Q: The target is a peroxiredoxin from an unclassified member of the Halobacteriales.

Its sequence is: MISEGDTIPSVTQPLVGEEIAPVSVRSLSDGPLVLAFFPGAFTSVCTHEMASLDERHDELIPAGGRLVGVSVDAPFALRAFRDELELSFALLSDSTRELVRACELTTDHEAVGVDEIAQRAVVVADSTGTVSYVDVVAPSTEPDYDALLAAVAATN

The starting design, a 74-residue minibinder, is: SEKEKFKKKFLKDLEKVKEYFTEEEYEKTLEYLDEWLEKAGGGYNTSNFRLYLFEKDRELYKRVKRVFRQNGLN

In silico complex, binder last:
């Protein structure tokens, strides 16, 4: 499982913002990077989590920093999700599971029969790509937003 | 009280942008504000109220969020 001191994996995936284009995860930010991993678009807890992060977006992100949500949904589904919530931050489509596998943040949804979706987690990395904070929570539990804010403030 | 301070500030901000809401949207927002203020034990700020709207009325949540952002409010 990804931990403090690890390096963010060198992975290229579709970034869903105003447009959809492939980006290297390592190039997402010139400052702190917050990766908010979530199990799936349009589900109840994920929807509330993304809205909650958006309400805190300006507060969470120092100059040069970036917040990106990550799930294994296809980029077109993430575009619809981002548009529905009117999110101010981009979403990364890890539909190939390459990023979630490299971070060891996978889980299975046995009830619906979907394997290797993202665990609910928040990973903060500094401008060099070194992880400074990790919060992995149960699927039904939202992250600790106050702890996240403090962790980002402490990250160069 | 912190509840009363927040209510006064929110109503002042809402009045600044009243023209962008329908009468129904405006009345619903006031009703939800009063409901939330009775239920909340703290955390009196616009973001927490807007997240209450998110749970109760997704369309009104989006309207309030959009109007406030477009007018330089929280």
């Amino acid at each position: 499982m990804i931990s403090e001191g690890d390096t963010i994996p060198s992975v290229t995936q579709p970034l869903v913002g105003e447009e959809i284009a492939p980006v290297s995860v390592r190039s997402l930010s010139d400052g702190p990077l917050v990766l908010a991993f979530f199990p799936g678009a349009f589900t109840s807890v994920c929807t509330h989590e993304m809205a909650s992060l958006d309400e805190r977006h300006d507060e969470l992100i120092p100059a040069g920093g970036r917040l990106v949500g990550v799930s294994v949904d296809a980029p077109f589904a993430l575009r619809a999700f981002r548009d529905e919530l009117e999110l101010s931050f981009a979403l990364l489509s890890d539909s190939t599971r390459e990023l979630v596998r490299a971070c060891e943040l996978t889980t299975d949804h046995e009830a619906v029969g979907v394997d290797e979706i993202a665990q609910r987690a928040v990973v903060v990395a500094d401008s060099t790509g070194t992880v400074s904070y990790v919060d992995v929570v149960a699927p039904s539990t939202e992250p600790d937003y106050d702890a996240l804010l403090a962790a980002v403030a402490a990250t160069n | 009280s912190e509840k009363e301070k927040f209510k006064k500030k929110f109503l002042k901000d809402l009045e600044k942008v009243k023209e962008y809401f329908t009468e129904e949207e405006y009345e619903k927002t006031l009703e939800y504000l009063d409901e939330w203020l009775e239920k909340a034990g703290g955390g009196y700020n616009t973001s927490n109220f807007r997240l209450y709207l998110f749970e109760k009325d997704r369309e009104l949540y989006k309207r309030v969020k959009r109007v406030f952002r477009q007018n330089g409010l929280n």

Where do they meet?

A: The site is mostly helical. It takes in the target's Thr47, His48, Ala51, Ser52, Asp54, Glu55 and Arg56, along with Glu84, Leu85 and the loop residue Glu86. The binder faces it with its third and fourth helices. All the structures and binding outcomes here are computed predictions, not measurements.

Q: Is binding preserved in the candidate that changes the binder's Phe54 to Tyr?

A: No, predicted binding is reduced. Phe54, on the third helix, rests against the target's Thr47, His48, Ala51 and Leu85. The added hydroxyl may suit that partly nonpolar patch poorly, but the candidate has no reliable pose to confirm it.

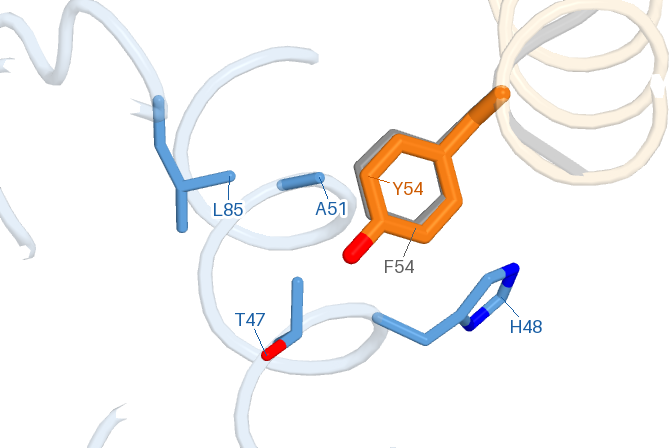
Phe54 to Tyr, laid onto the earlier pose, with the old side chain gray, the new one orange, and target Thr47, His48, Ala51 and Leu85 blue. Here and below, any dashes link polar atoms that lie close in one sampled model; the text counts only contacts that most of the models share.

Q: How would binding shift if the binder's Arg69 changed to Tyr?

A: It would probably stay about the same. Arg69, on the fourth helix, forms a salt bridge with the target's Asp54. Tyrosine cannot, and its placement is uncertain, so the contacts don't explain the tolerance. The starting sequence remains the working design.

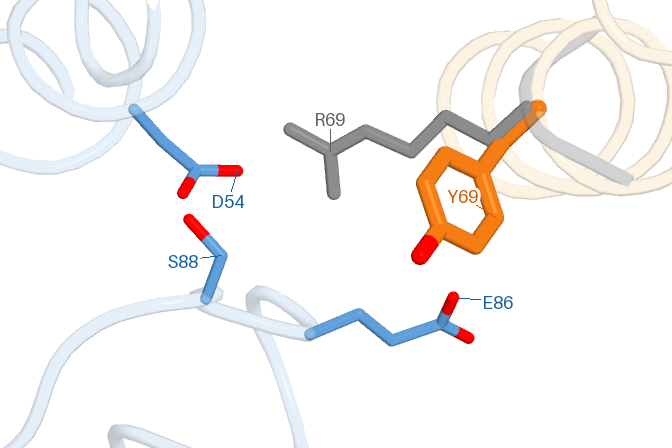
Arg69 to Tyr, with target Asp54, Glu86 and Ser88.

Q: In the model, does Phe54 to Leu tighten or loosen the complex?

A: It tightens the modelled complex. Leucine packs only against the target's Thr47. The binder's Glu55 also loses its hydrogen bond and packing with target His48, and its Tyr61 loses a hydrogen bond to target Glu55. These losses don't explain the gain, though a smaller side chain may fit more comfortably. Leu54 enters the working design.

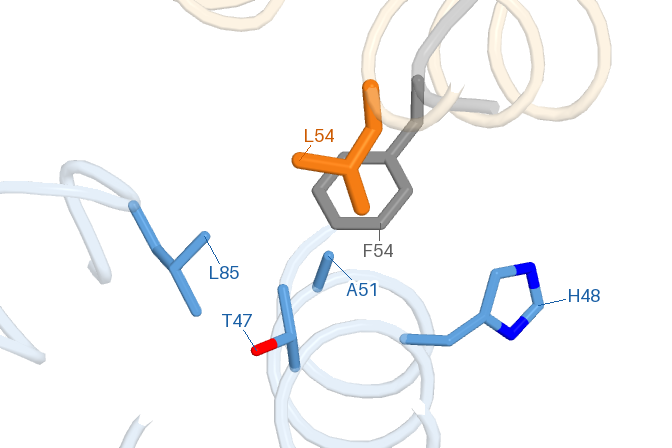
Phe54 to Leu, beside target Thr47, His48, Ala51 and Leu85.

Q: Does binding hold up with Arg69 to Glu?

A: No, it is predicted to fall. The candidate cannot be placed with confidence, but the mutation swaps a salt-bridge partner of the target's Asp54 for a like charge. Repulsion could explain why glutamate costs something where neutral tyrosine does not.

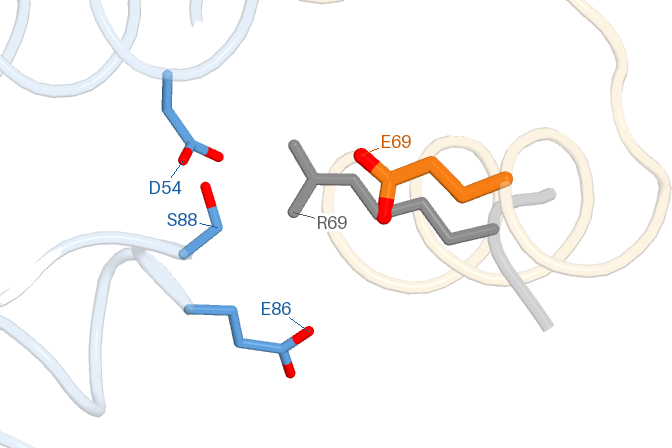
Arg69 to Glu, with target Asp54, Glu86 and Ser88.

Q: What would Arg50 to Phe do to binding?

A: It would likely weaken it greatly. From the binder's third helix, Arg50 lies against the target's Glu55 and forms a salt bridge with it. An uncharged ring cannot supply that pairing, which may be why no dependable pose emerges.

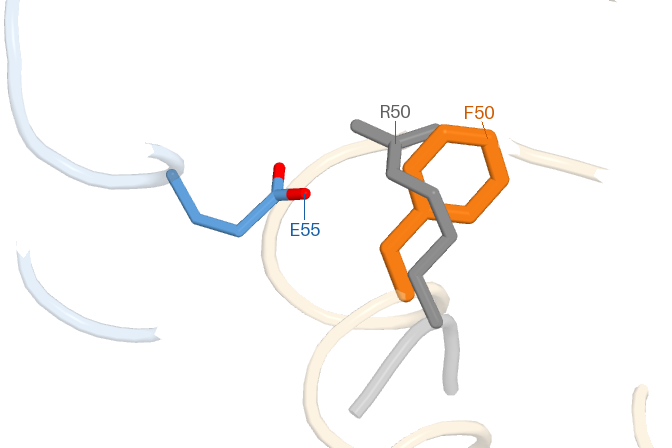
Arg50 to Phe, near target Glu55.

Q: Is the modelled complex tighter or looser with Lys65 to Tyr?

A: Much looser, by prediction. Lys65, on the fourth helix, makes a salt bridge to the target's Asp54 and hydrogen bonds to the backbone of its Leu85 and Glu86, linking both stretches of the site. The candidate's pose is uncertain, but a bulky neutral ring seems unable to do that job.

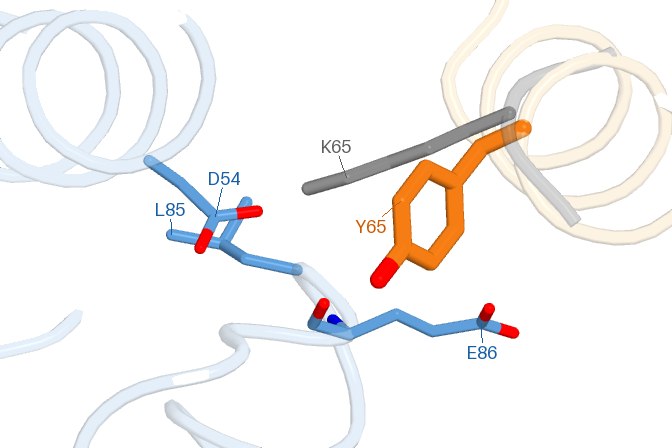
Lys65 to Tyr, overlaid on the earlier pose, with target Asp54, Leu85 and Glu86.

Q: Is binding preserved with Arg58 to Met?

A: Preserved and improved, in the prediction. Arg58, on the fourth helix, has a salt bridge with the target's Glu84, whereas methionine packs against the neighbouring Leu85. The binder's Leu54 also shifts its contact from target Thr47 to His48. Covering a nonpolar side chain seems worth more here than the charge pair. The working design now carries Leu54 and Met58.

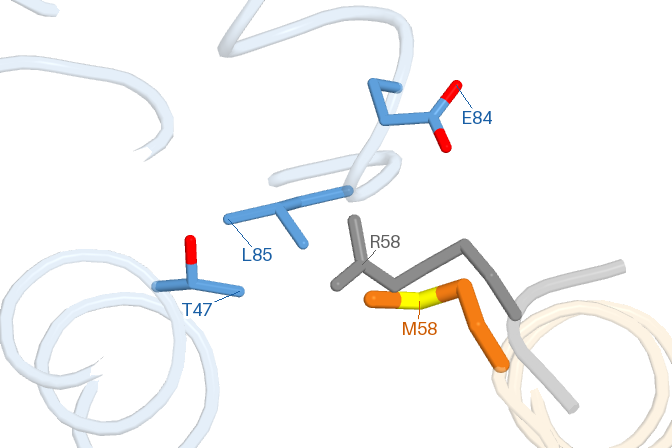
Arg58 to Met, with target Thr47, Glu84 and Leu85.

Q: How would binding respond to Met58 to Lys?

A: It would likely weaken. Lysine leaves the target's Leu85 to lie against Glu84 and restore that salt bridge. The binder's Leu54 loses target His48, and its Arg69 moves a backbone hydrogen bond from target Asp54 to Glu86. With both arginine and lysine behind methionine, nonpolar packing looks the better use of this position.

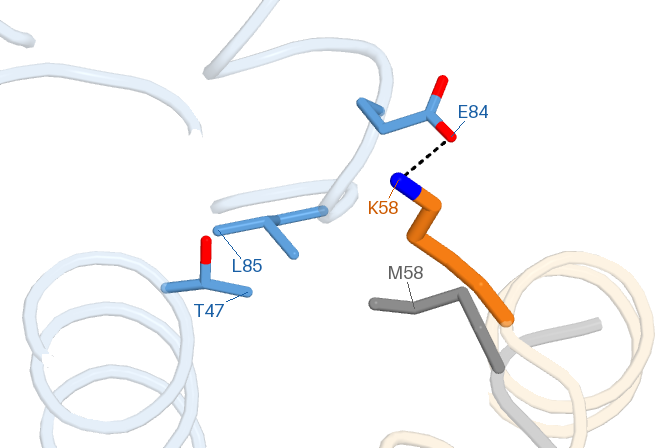
Met58 to Lys, with target Thr47, Glu84 and Leu85.

Q: Does Lys65 to Ala tighten or loosen the complex?

A: It loosens the computed complex sharply. No trustworthy pose results, but a methyl group can neither pair with the target's Asp54 nor hydrogen-bond to its backbone. Since a small residue fares badly too, bulk alone is unlikely to explain the tyrosine result.

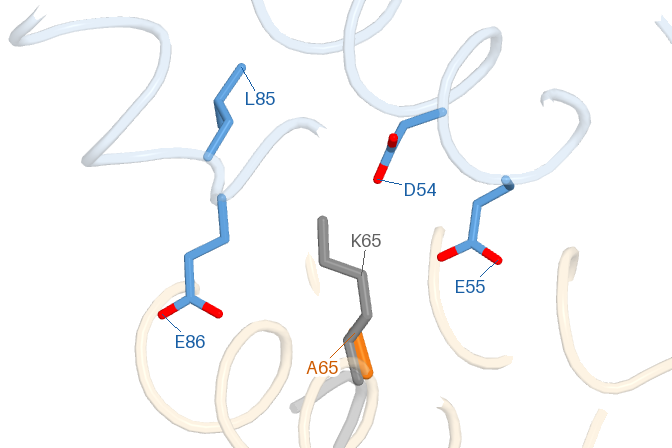
Lys65 to Ala, with target Asp54, Glu55, Leu85 and Glu86.

Q: Is binding maintained with Tyr61 to Phe?

A: No, it is expected to drop. Tyr61, on the fourth helix, only grazes the target's Ala51 and Glu55, and phenylalanine just brushes Ala51 and Leu85. Nearby, the binder's Lys62 shifts its packing from target Glu86 to Glu84, while its Lys65 and Arg69 lose hydrogen bonds to the target backbone at Glu86 and Asp54, respectively. The hydroxyl may help seat this helix.

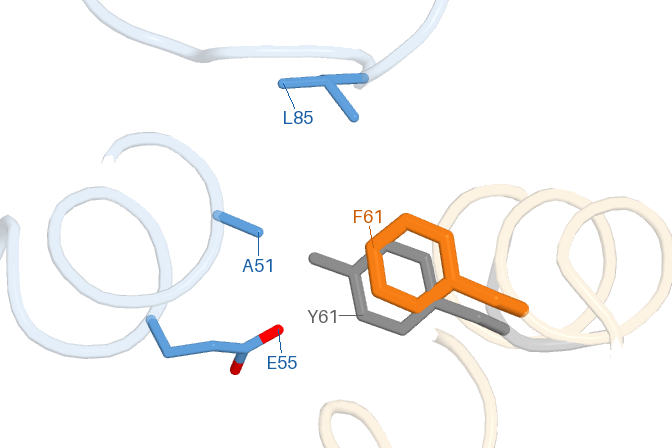
Tyr61 to Phe, beside target Ala51, Glu55 and Leu85.

Q: How would binding shift with Lys65 to Arg?

A: It would probably weaken a great deal. Arginine keeps the salt bridge to the target's Asp54 and the backbone bonds to Leu85 and Glu86, and even adds a salt bridge to Glu86. The binder's Lys62 stops packing against that glutamate, but the contacts hardly explain so large a drop. Perhaps the broad guanidinium group fits less well than lysine's compact tip.

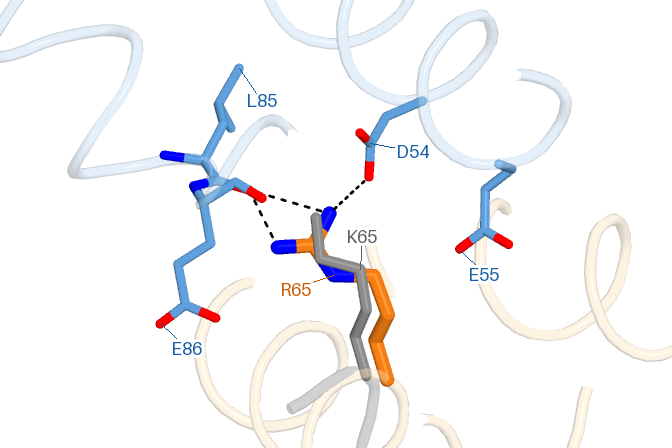
Lys65 to Arg, with target Asp54, Glu55, Leu85 and Glu86.

Q: Does the complex tighten or loosen with Lys65 to Asn?

A: It loosens markedly in the model. Asparagine can donate hydrogen bonds, but it is neutral and probably too short to link the target's Asp54 with the backbone of Leu85 and Glu86. There is no reliable pose to check that against.

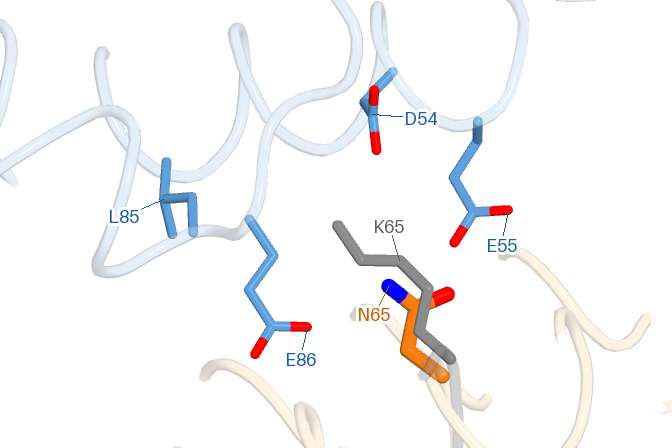
Lys65 to Asn, with target Asp54, Glu55, Leu85 and Glu86.

Q: With Met58 in place, is binding preserved on returning Leu54 to Phe?

A: No, predicted binding is reduced. Leucine touches the target's His48, while the ring also reaches Thr47 and Ala51. Hydrogen bonds return from binder Glu55 to target His48 and from binder Tyr61 to target Glu55. Again the contacts don't account for the preference: a better-connected interface need not be a better one. Leu54 stays.

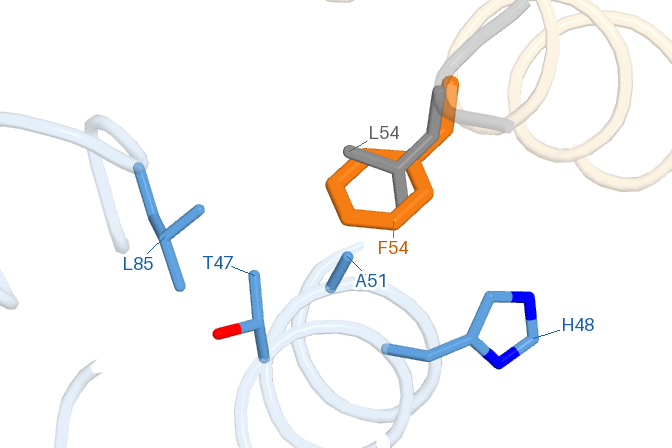
Leu54 to Phe, beside target Thr47, His48, Ala51 and Leu85.

Q: What would happen to binding if the binder's Leu51 changed to Phe?

A: It would likely become far weaker. This third-helix leucine nestles against the target's Ala51, Ser52 and Glu55, and the ring trades Ala51 for Arg56. Target Glu86 gains packing from binder Arg66 and loses it from Lys62, while binder Arg69 moves its backbone bond from target Asp54 to Glu86. The larger side chain may be nudging the whole binder out of position.

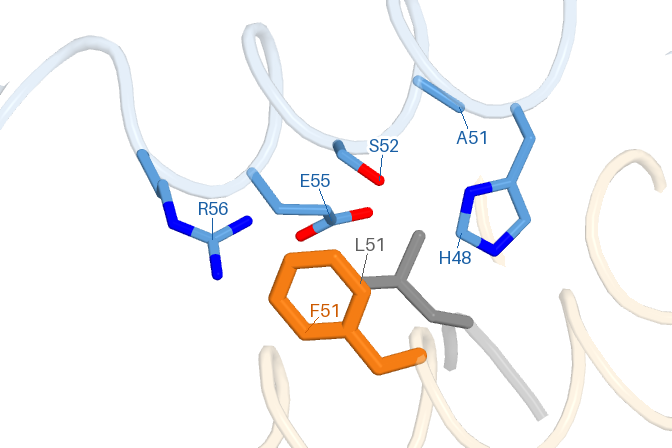
Leu51 to Phe, with target Ala51, Ser52, Glu55 and Arg56.

Q: In the model, does Arg50 to Gln tighten or loosen the complex?

A: The modelled complex is much looser. Glutamine still lies against the target's Glu55 but makes no salt bridge. Other contacts rearrange: binder Leu54 reaches target Ala51, for instance, and binder Met58 leaves target Leu85. Taken with the phenylalanine result, this suggests that position 50 needs its charge.

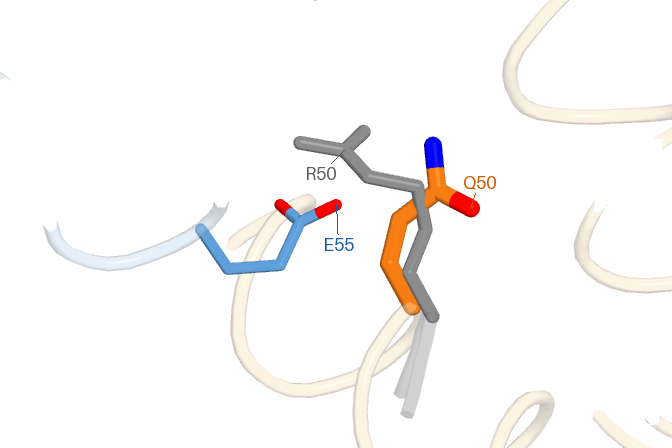
Arg50 to Gln, near target Glu55.

Q: Is binding preserved in the Lys62 to Val candidate?

A: Preserved and greatly improved, according to the prediction. Lys62, on the fourth helix, pairs with the target's Glu84 and leans on Glu86; valine packs against Leu85 and Glu86. The binder's Leu54, Met58 and Tyr61 gain packing on target Thr47, Glu84 and Ala51, respectively, and its Glu59 no longer sits close to the like-charged target Glu84. A short nonpolar residue may let the surfaces settle together with less repulsion. Val62 joins Leu54 and Met58 in the working design.

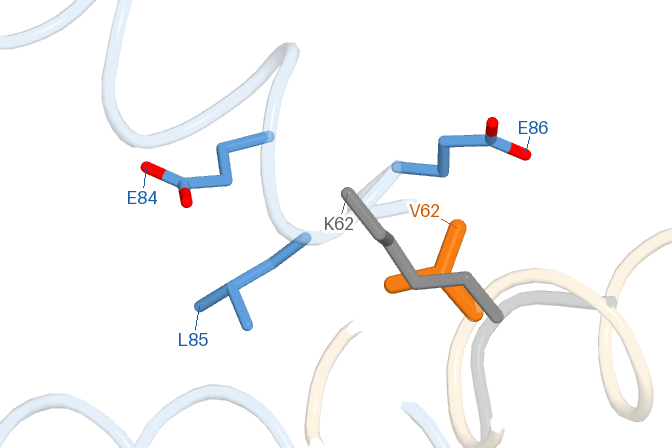
Lys62 to Val, with target Glu84, Leu85 and Glu86.

Q: How would binding change with Arg50 to Lys?

A: It would probably weaken. Lysine keeps the salt bridge with the target's Glu55 but loses arginine's packing against it. Glutamine has the opposite shortcoming, so the position appears to reward charge and packing together.

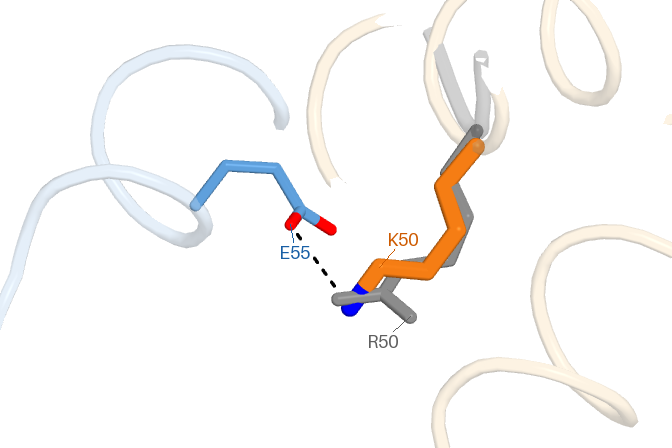
Arg50 to Lys, near target Glu55.

Q: Does Arg66 to Lys make the complex tighter or looser?

A: Looser, as computed. Arg66, on the fourth helix, forms a salt bridge with the target's Glu86. Lysine retains it and adds packing on the same residue, so the contacts leave the decline unexplained.

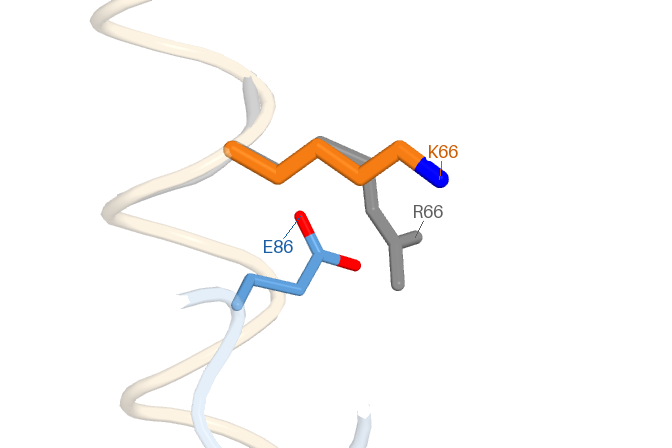
Arg66 to Lys, beside target Glu86.

Q: Is binding retained with Lys65 to Ile?

A: No, it is predicted to fall steeply. The candidate has no well-defined placement. Its branched hydrocarbon offers nothing to the target's Asp54 or the backbone of Leu85 and Glu86, so it presumably leaves those polar groups without their partner.

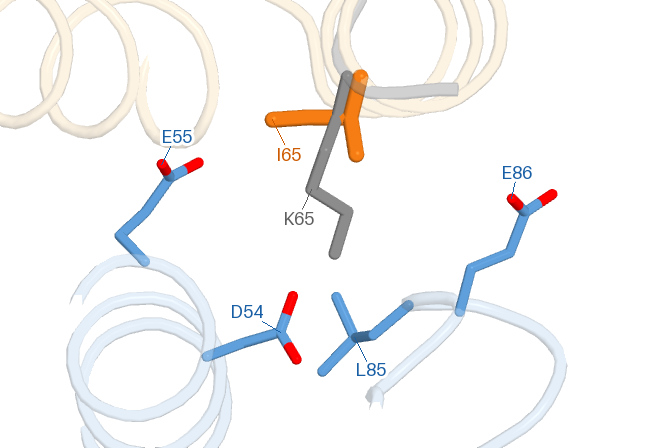
Lys65 to Ile, superimposed on the earlier pose, with target Asp54, Glu55, Leu85 and Glu86.

Q: Which design comes out best overall?

A: The one combining Phe54 to Leu, Arg58 to Met and Lys62 to Val. Its interface is confidently modelled, and its predicted binding is far better than that of the starting design.

Its sequence is: SEKEKFKKKFLKDLEKVKEYFTEEEYEKTLEYLDEWLEKAGGGYNTSNFRLYLLEKDMELYVRVKRVFRQNGLN

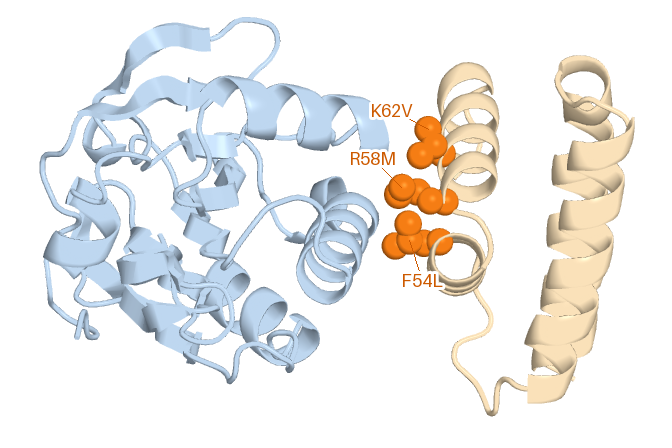
The whole final complex, with the target pale blue, the binder pale orange, and the changed side chains Leu54, Met58 and Val62 as orange spheres.

Q: What does this target want from a binder?

A: The predictions favor modest nonpolar side chains at binder positions 51, 54, 58 and 62. Leu51 sits on the target's Ala51, Ser52 and Glu55, Leu54 meets its Thr47 and His48, and Met58 and Val62 cover its Leu85. The binder's Tyr61 is best left with its hydroxyl: in the final model it packs on target Ala51 and, like binder Ser47, hydrogen-bonds to target Glu55.

Around these, the predictions favor particular positive residues. Lys65 ties the target's Asp54 to the backbone of Leu85 and Glu86, and every replacement tried fares far worse. Arg50 supplies both charge and packing to target Glu55, and Arg66 pairs with target Glu86. Arg69, facing target Asp54, is more forgiving, tolerating tyrosine though not glutamate.

They argue against aromatic rings at binder positions 51 and 54, and against treating lysine and arginine as interchangeable at 50, 65 or 66. Nor does every acid on the target call for a salt bridge: at 58 and 62, the predictions prefer packing on the target's Leu85 to pairing with its Glu84.